# Mutating a minibinder against a PilZ domain protein

The target was a PilZ domain-containing protein from an unclassified Candidatus Omnitrophota bacterium, and the sequence used may be just one domain of it.

Target sequence: MWAGIDRRKFPRVNYKCLIYIKTKDSAKTISTDTENIGVGGICVILDEDLGLFRGVNVELSVGEGENSSIKCSGTVVWVVKKRPVRERTAMRYDTGIEFVDIAPEGKEIISEIVENQLKQTDL

The starting design was a helical minibinder of 66 residues.

Starting sequence: DEEEEVSLEDLLEFYYENEDILRKKLGSEMADRIRRYMYEYPDEFDNNQIRYEIMKYLRKVVEANQ

Structure prediction before any mutation:
């Protein structure tokens, strides 16, 4: 029975912050900005396909101070390949990553960002 | 290049019709995570291209079992 699906459980907001992504199979670290962020995950645009439903480690730089980063595992939950806008540019991969085992304090930080951004975007 | 229309309800129906196979191939934790993502982030699933890519992946997992 599919009735009663709650479609507004975890909103996401447009918010750019520095993110470091490392696949569990590689020593290489990808550094970019998020396109959006929510309590359960983020969206980024990458120049490589990380692989749908593959595991990653992420670090988000979301503030100032000594505890300005959030580290957790993540799962790639969608990848959408886009054609390059210009010739000789890298392929674009719109990538959704769901956080796995994010600590409660990390969730609280992201929740505050989301709440603040929703108030601003309504204007 | 043309992607078929895939609704969120189509994804959920396919998931539940094939849940046993998906759990065997992906493991129960991954299968649950895929399902939970559809419920917890419905705004992402307003995008047909996302729904299409997930459906394509799930179909491949089910077909590889057979």
């Amino acid at each position: 029975m599919w009735a009663g699906i709650d479609r507004r459980k975890f909103p996401r907001v447009n918010y750019k912050c520095l993110i470091y992504i490392k696949t569990k199979d590689s020593a290489k670290t990808i550094s970019t900005d998020t396109e959006n962020i929510g309590v359960g995950g983020i969206c980024v645009i990458l120049d490589e396909d990380l692989g749908l439903f593959r595991g990653v480690n992420v670090e988000l730089s979301v503030g100032e101070g000594e505890n300005s980063s959030i580290k957790c595992s993540g799962t790639v939950v969608w990848v959408v390949k886009k054609r390059p806008v210009r010739e000789r540019t890298a392929m674009r991969y719109d990538t959704g990553i769901e956080f796995v085992d994010i600590a409660p304090e990390g969730k609280e930080i992201i929740s505050e960002i989301v709440e603040n951004q929703l108030k601003q975007t309504d204007l | 290049d043309e992607e078929e229309e895939v609704s969120l309800e189509d994804l959920l129906e396919f998931y539940y019709e094939n849940e046993d196979i998906l759990r065997k191939k992906l493991g129960s934790e991954m299968a649950d995570r895929i399902r939970r993502y559809m419920y917890e982030y419905p705004d992402e699933f307003d995008n047909n291209q996302i729904r299409y890519e997930i459906m394509k992946y799930l179909r491949k997992v089910v077909e590889a079992n057979q």

The site lay across the target's strands and neighboring loops. It combined hydrophobic residues, including F10, L52, F53, V77, W78 and V80, with charged ones such as R12 and E98. All structures and outcomes here were computed rather than measured, and real binding may differ.

## Trial 1: Q49→V

The predicted effect of Q49→V was to reduce binding relative to the starting design. In the binder's fourth helix, Q49 had rested against target V80 and hydrogen-bonded to target K82. Valine is shorter and has no polar side-chain group, which may explain why the variant could not be placed reliably.

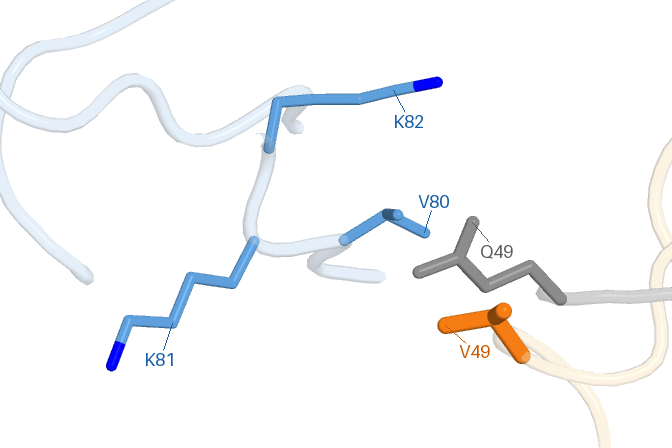
Q49→V beside target V80, K81 and K82, with the old side chain gray, the new one orange and target residues blue. Throughout, dashed lines are the polar contacts of just the one model drawn; the discussion ignores those that don't recur across predictions.

## Trial 2: I54→M

I54→M counted as a loss for predicted binding. I54, also in the fourth helix, had packed against target F53, and with methionine the binder's position became uncertain. Both side chains are hydrophobic, so the stiffer, branched shape of isoleucine may have mattered.

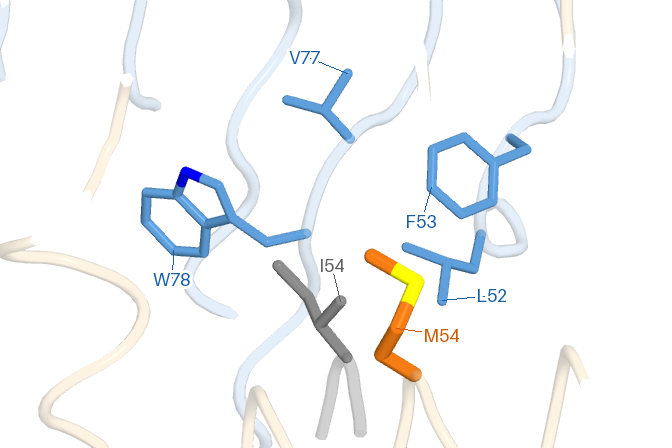
I54→M with target L52, F53, V77 and W78.

## Trial 3: Y37→H and Y41→R

The model indicated that Y37→H with Y41→R weakened the interface. Y37, in the second helix, had hydrogen-bonded to target R12 and W78 and lain against V77, W78 and E98. Y41, in the following loop, had touched target F10 and G40, hydrogen-bonding to the glycine's backbone. No dependable arrangement emerged, and either mutation could have been responsible.

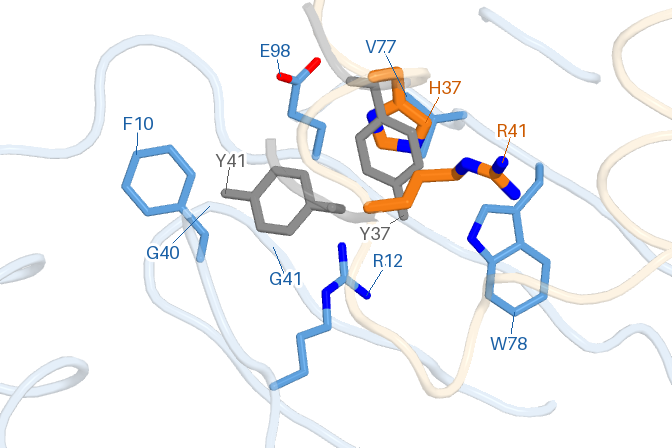
Y37→H and Y41→R laid onto the earlier pose, near target F10, R12, G40, W78 and E98.

## Trial 4: P42→A

For predicted binding, P42→A was about neutral. P42, in the third helix, had touched target R7, whereas alanine kept no lasting contact. The binder shifted: its R33 gained a hydrogen bond to target T75 and its F45 met W78, while contacts with target F53, V100 and F10 were lost. These changes may have balanced out. The starting design was retained.

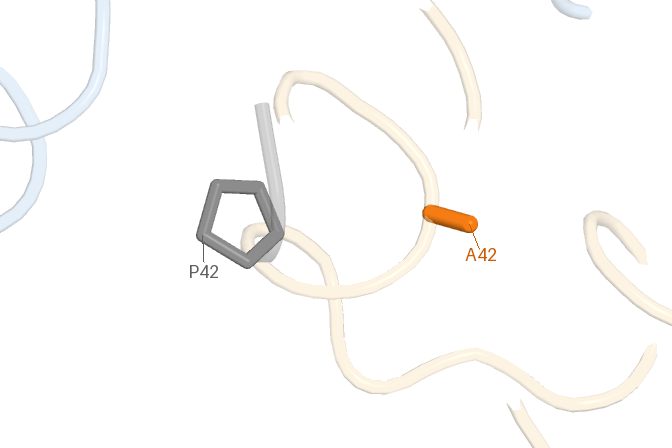
P42→A with the old binder laid onto the new pose and no target residue close enough to draw.

## Trial 5: Y37→T

In the Y37→T variant, binding was predicted to be stronger than in the starting design. Threonine gave up the tyrosine's hydrogen bonds and only grazed target F53 and V77. However, binder Y41 left target F10 for V77 and W78, and binder I50 reached V80, although binder R33 lost V100. The smaller side chain probably let its neighbors settle onto the strand. This became the best design so far.

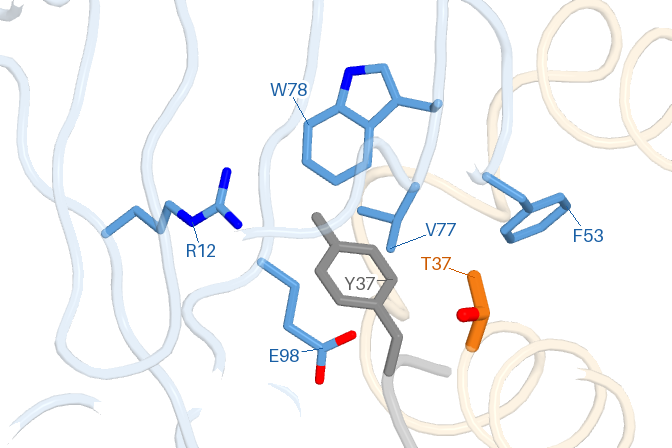
Y37→T with target R12, F53, V77, W78 and E98.

## Trial 6: I34→Y and E40→W

As far as modelled binding went, I34→Y with E40→W was severely detrimental. In the second helix, I34 had packed against target F53, and E40 had sat near the like charge of target E98. With both replaced, the binder found no convincing placement. The large rings may have crowded the interface, but their effects could not be separated.

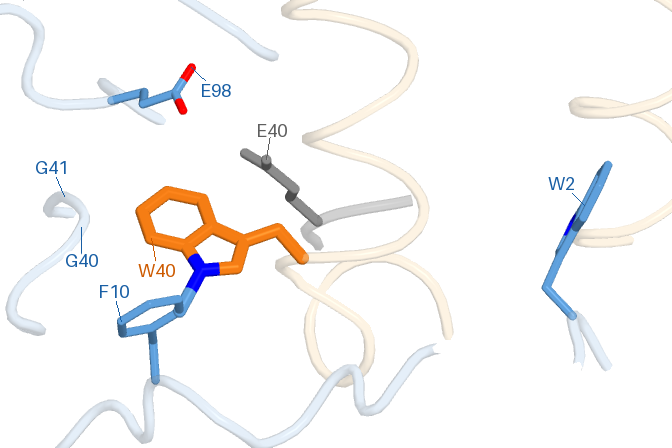
E40→W with target W2, F10, G40 and E98.

## Trial 7: P42→W and Q49→D

The expected effect of P42→W with Q49→D was to reduce binding relative to the best design so far. The binder moved, and tryptophan did not replace the proline's contact with target R7. Aspartate still touched target V80 but lacked the hydrogen bond that glutamine had been making to the K81 backbone. Either loss could have contributed.

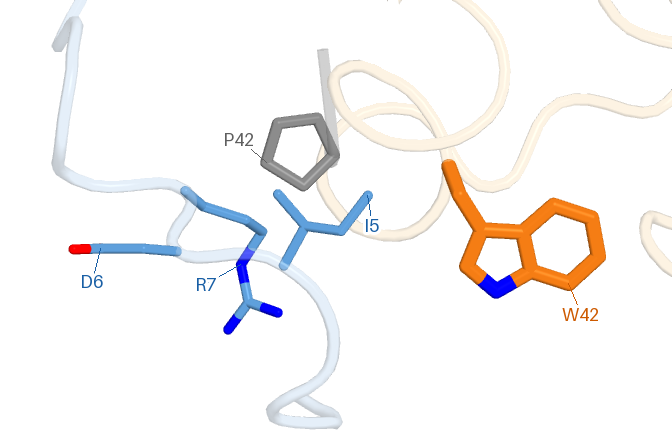
P42→W with target I5, D6 and R7.

## Trial 8: T37→R

T37→R was a step backward for predicted binding. A long, charged side chain replaced the threonine that had brushed target F53 and V77, and the docking became unreliable. Like the original tyrosine, arginine may have been too bulky to let the helix sit close.

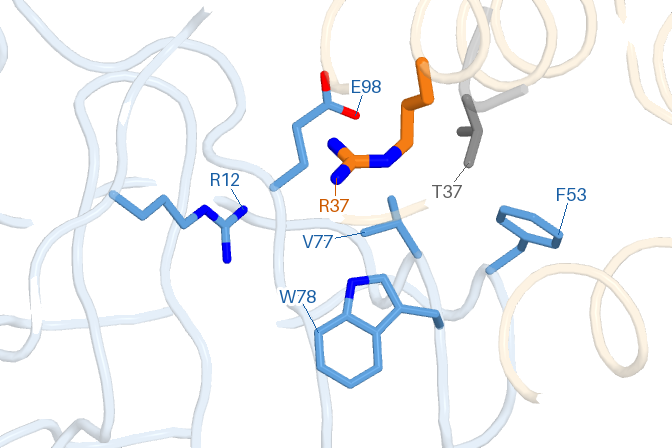
T37→R with target R12, F53, V77, W78 and E98.

## Trial 9: Y39→L

According to the model, Y39→L weakened the interface. Y39, in the second helix, had leaned on target I5, a contact leucine did not maintain. Binder T37 gained packing with target F53, and binder I54 with L52, but binder Y41 lost W78. The gains apparently did not make up for the lost aromatic contacts.

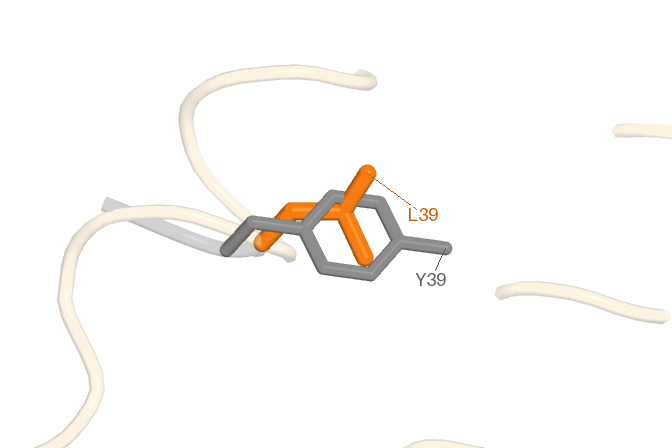
Y39→L with the old binder laid onto the new pose and no target residue near enough to draw.

## Trial 10: I34→T

For predicted binding, I34→T was highly detrimental, leaving the binder without a well-defined position. Threonine is branched like isoleucine but smaller and polar, and so is a poorer partner for the ring of target F53. Together with trial 6, this suggested a need for a medium-sized hydrophobic side chain.

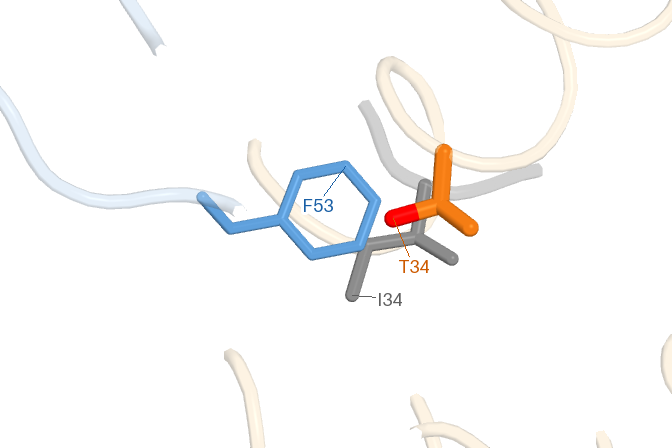
I34→T beside target F53.

## Trial 11: E3→Y

In the E3→Y variant, computed binding was stronger than in the best design so far. Neither side chain, in the loop at the binder's N terminus, touched the target consistently, so the contacts did not explain the gain. The mutation was carried forward alongside T37.

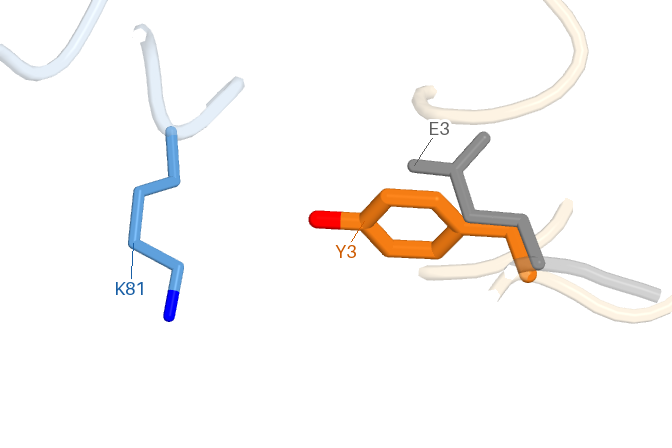
E3→Y with target K81.

## Trial 12: Y41→K and P42→I

As far as predicted binding went, Y41→K with P42→I was very damaging. Binder Y41 had covered target V77 and W78 and hydrogen-bonded to E98, while P42 had just reached target R8. Neither replacement held a contact. The binder shifted, and its F45 took over from its E44 against target W78. Losing the tyrosine was a plausible cause, though it was not tested alone.

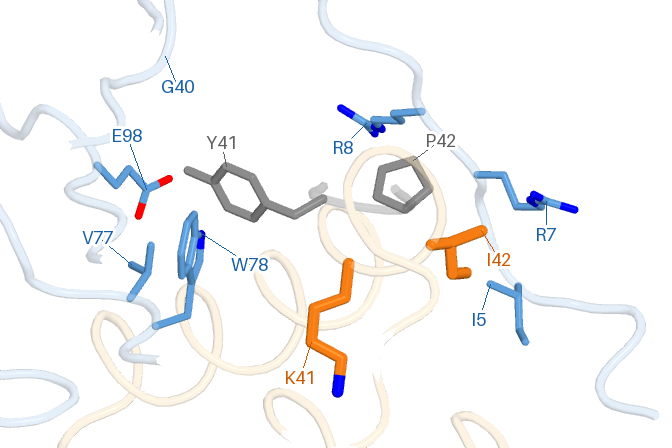
Y41→K and P42→I with target R7, R8, V77, W78 and E98.

## Trial 13: I50→E

The predicted effect of I50→E was to reduce binding sharply, and no trustworthy complex emerged. I50, in the fourth helix, had packed against target W78 and V80. A carboxylate there would probably have to shed water without finding a compensating charge.

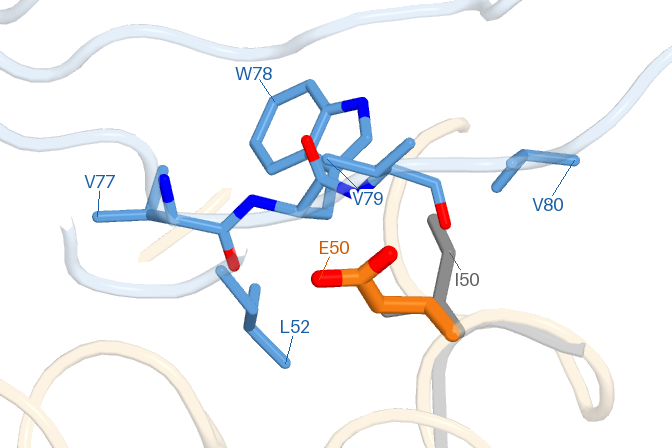
I50→E laid onto the earlier pose, near target W78, V79 and V80.

## Trial 14: Y41→L and Q49→D

Y41→L with Q49→D was roughly a draw for predicted binding. Both positions lost their packing and hydrogen bonds to the target. In the shifted complex, however, binder P42 and F45 met target W78, which binder E44 had left, and F45 also reached target K82. This repacking may have compensated, suggesting that Y41 and Q49 were not indispensable. Neither mutation was kept.

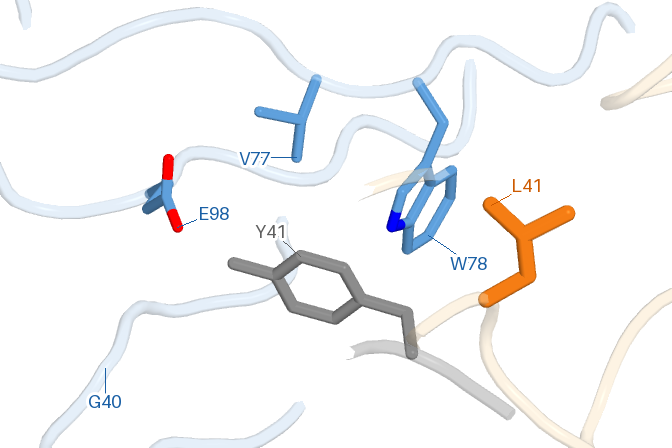
Y41→L with target G40, V77, W78 and E98.

## Trial 15: I50→V and E53→R

The model indicated that I50→V with E53→R greatly strengthened the interface. Valine stayed hydrophobic but only lightly touched target W78, V79 and V80. Binder E53 had skimmed target L52 and V79, whereas arginine formed a salt bridge with target D49 and packed against V79. Binder Q49 also gained packing with target K81. The new charge pair offered an explanation, but neither mutation was tested alone. Both were carried forward.

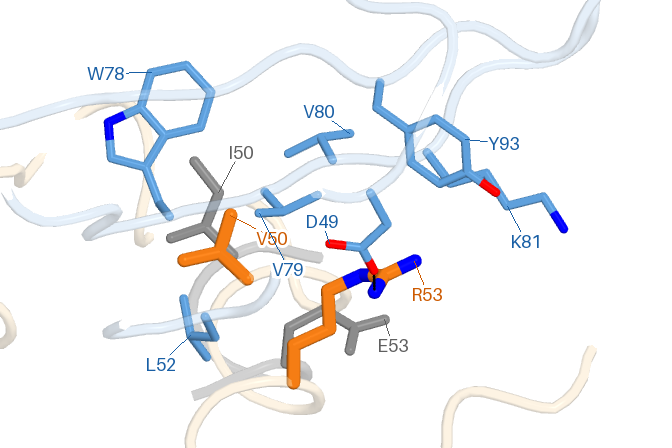
I50→V and E53→R with target D49, L52, W78, V79 and V80.

## Trial 16: L8→Y

For expected binding, L8→Y was essentially neutral. Leucine, in the first helix, had touched target W2, and tyrosine had no persistent partner. That contact therefore seemed to contribute little, and L8 was retained.

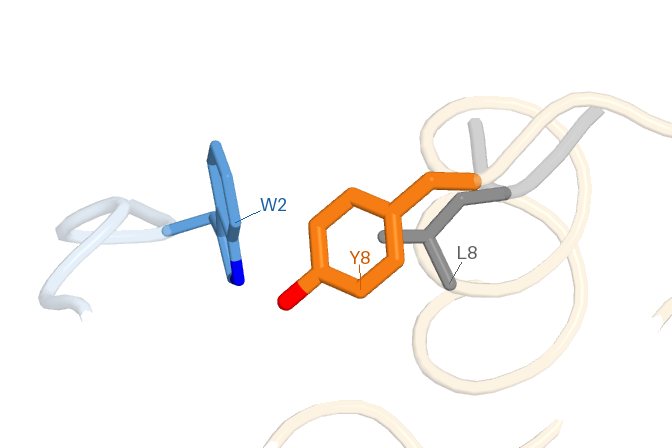
L8→Y beside target W2.

## Trial 17: D43→N and N47→S

In the variant with D43→N and N47→S, predicted binding was much weaker than in the best design so far, and the binder's placement was in doubt. D43, in the third helix, had formed a salt bridge with target K9, which neutral asparagine cannot do. N47, in the next loop, had grazed target V80. Lost charge or altered local structure might have been responsible.

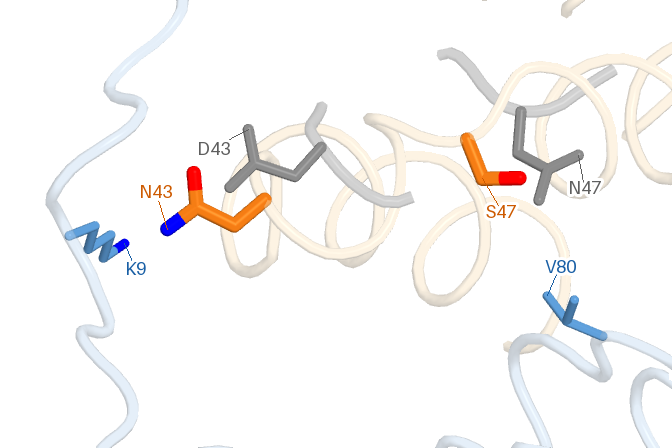
D43→N and N47→S with target K9 and V80.

## Trial 18: K24→R and E40→R

As far as computed binding went, K24→R with E40→R was beneficial. Position 24, in the first helix, had no regular target contact before or after. At binder position 40, arginine replaced a like-charge encounter with target E98 with a salt bridge and also lay against target F10. This made the charge reversal the likelier contributor, although it was not isolated. Both mutations were kept.

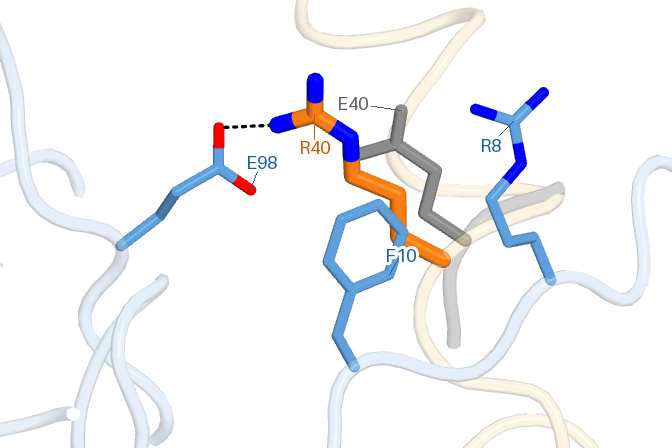
E40→R with target R8, F10 and E98.

## Trial 19: Q49→M and I54→E

The predicted effect of Q49→M with I54→E was to reduce binding greatly. Methionine lost the glutamine's packing against target V80 and K81 and its hydrogen bond to the K81 backbone. Glutamate lost target L52 and set a charge against F53. A new salt bridge from binder R36 to target E98, and packing of binder R53 against L52, did not offset the damage, which could have come from either mutation.

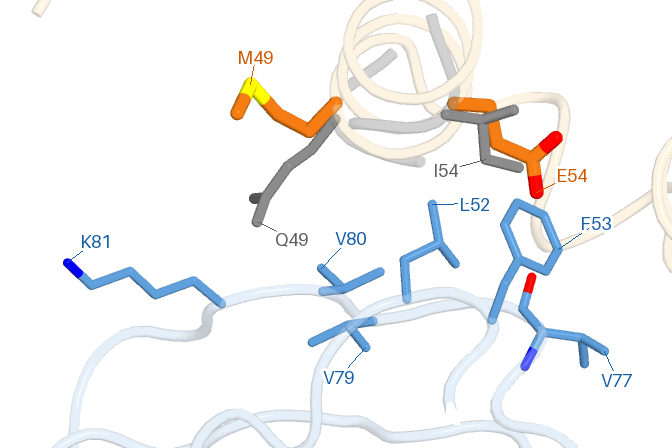
Q49→M and I54→E with target L52, F53, V80 and K81.

## The final design

The best design overall came from trial 18 and carried E3→Y, K24→R, Y37→T, E40→R, I50→V and E53→R. Its interface was modelled with confidence, and its predicted binding was far better than that of the starting design.

Final sequence: DEYEEVSLEDLLEFYYENEDILRRKLGSEMADRIRRTMYRYPDEFDNNQVRYRIMKYLRKVVEANQ

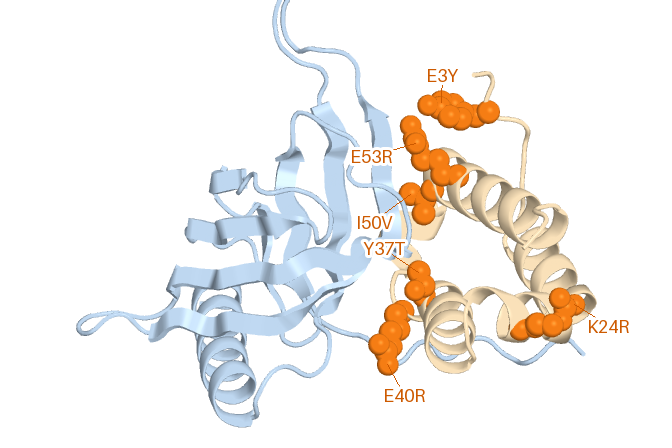
The final complex, with the target pale blue, the binder pale orange and side chains that differ from the start as orange spheres.

## What this target wants from a binder

The predictions favored hydrophobic cover for target F53, supplied by binder M30, I34, I54 and Y57, with the last two also covering L52. Isoleucine was the preferred residue among those tried at positions 34 and 54. Along the target strand from V77 to K81, they favored a small threonine at binder position 37, tyrosine at 41, a nonpolar side chain at 50 and glutamine at 49 to hydrogen-bond to the backbone. Positions 41 and 49 proved replaceable in one variant that repacked.

Around these contacts, the favored designs paired opposite charges: binder R33 and R40 with target E98, binder R53 with target D49, and binder E44 with target R12. The evidence for R40 and R53 came only from paired mutations.

The predictions argued against bulky side chains at binder position 37, polar or charged replacements at the hydrophobic positions 34, 50 and 54, and exchanging Y39 for leucine or changing D43 and N47 together. Overall, they favored a close hydrophobic fit bordered by complementary charges, even where that meant giving up a large side chain's hydrogen bonds.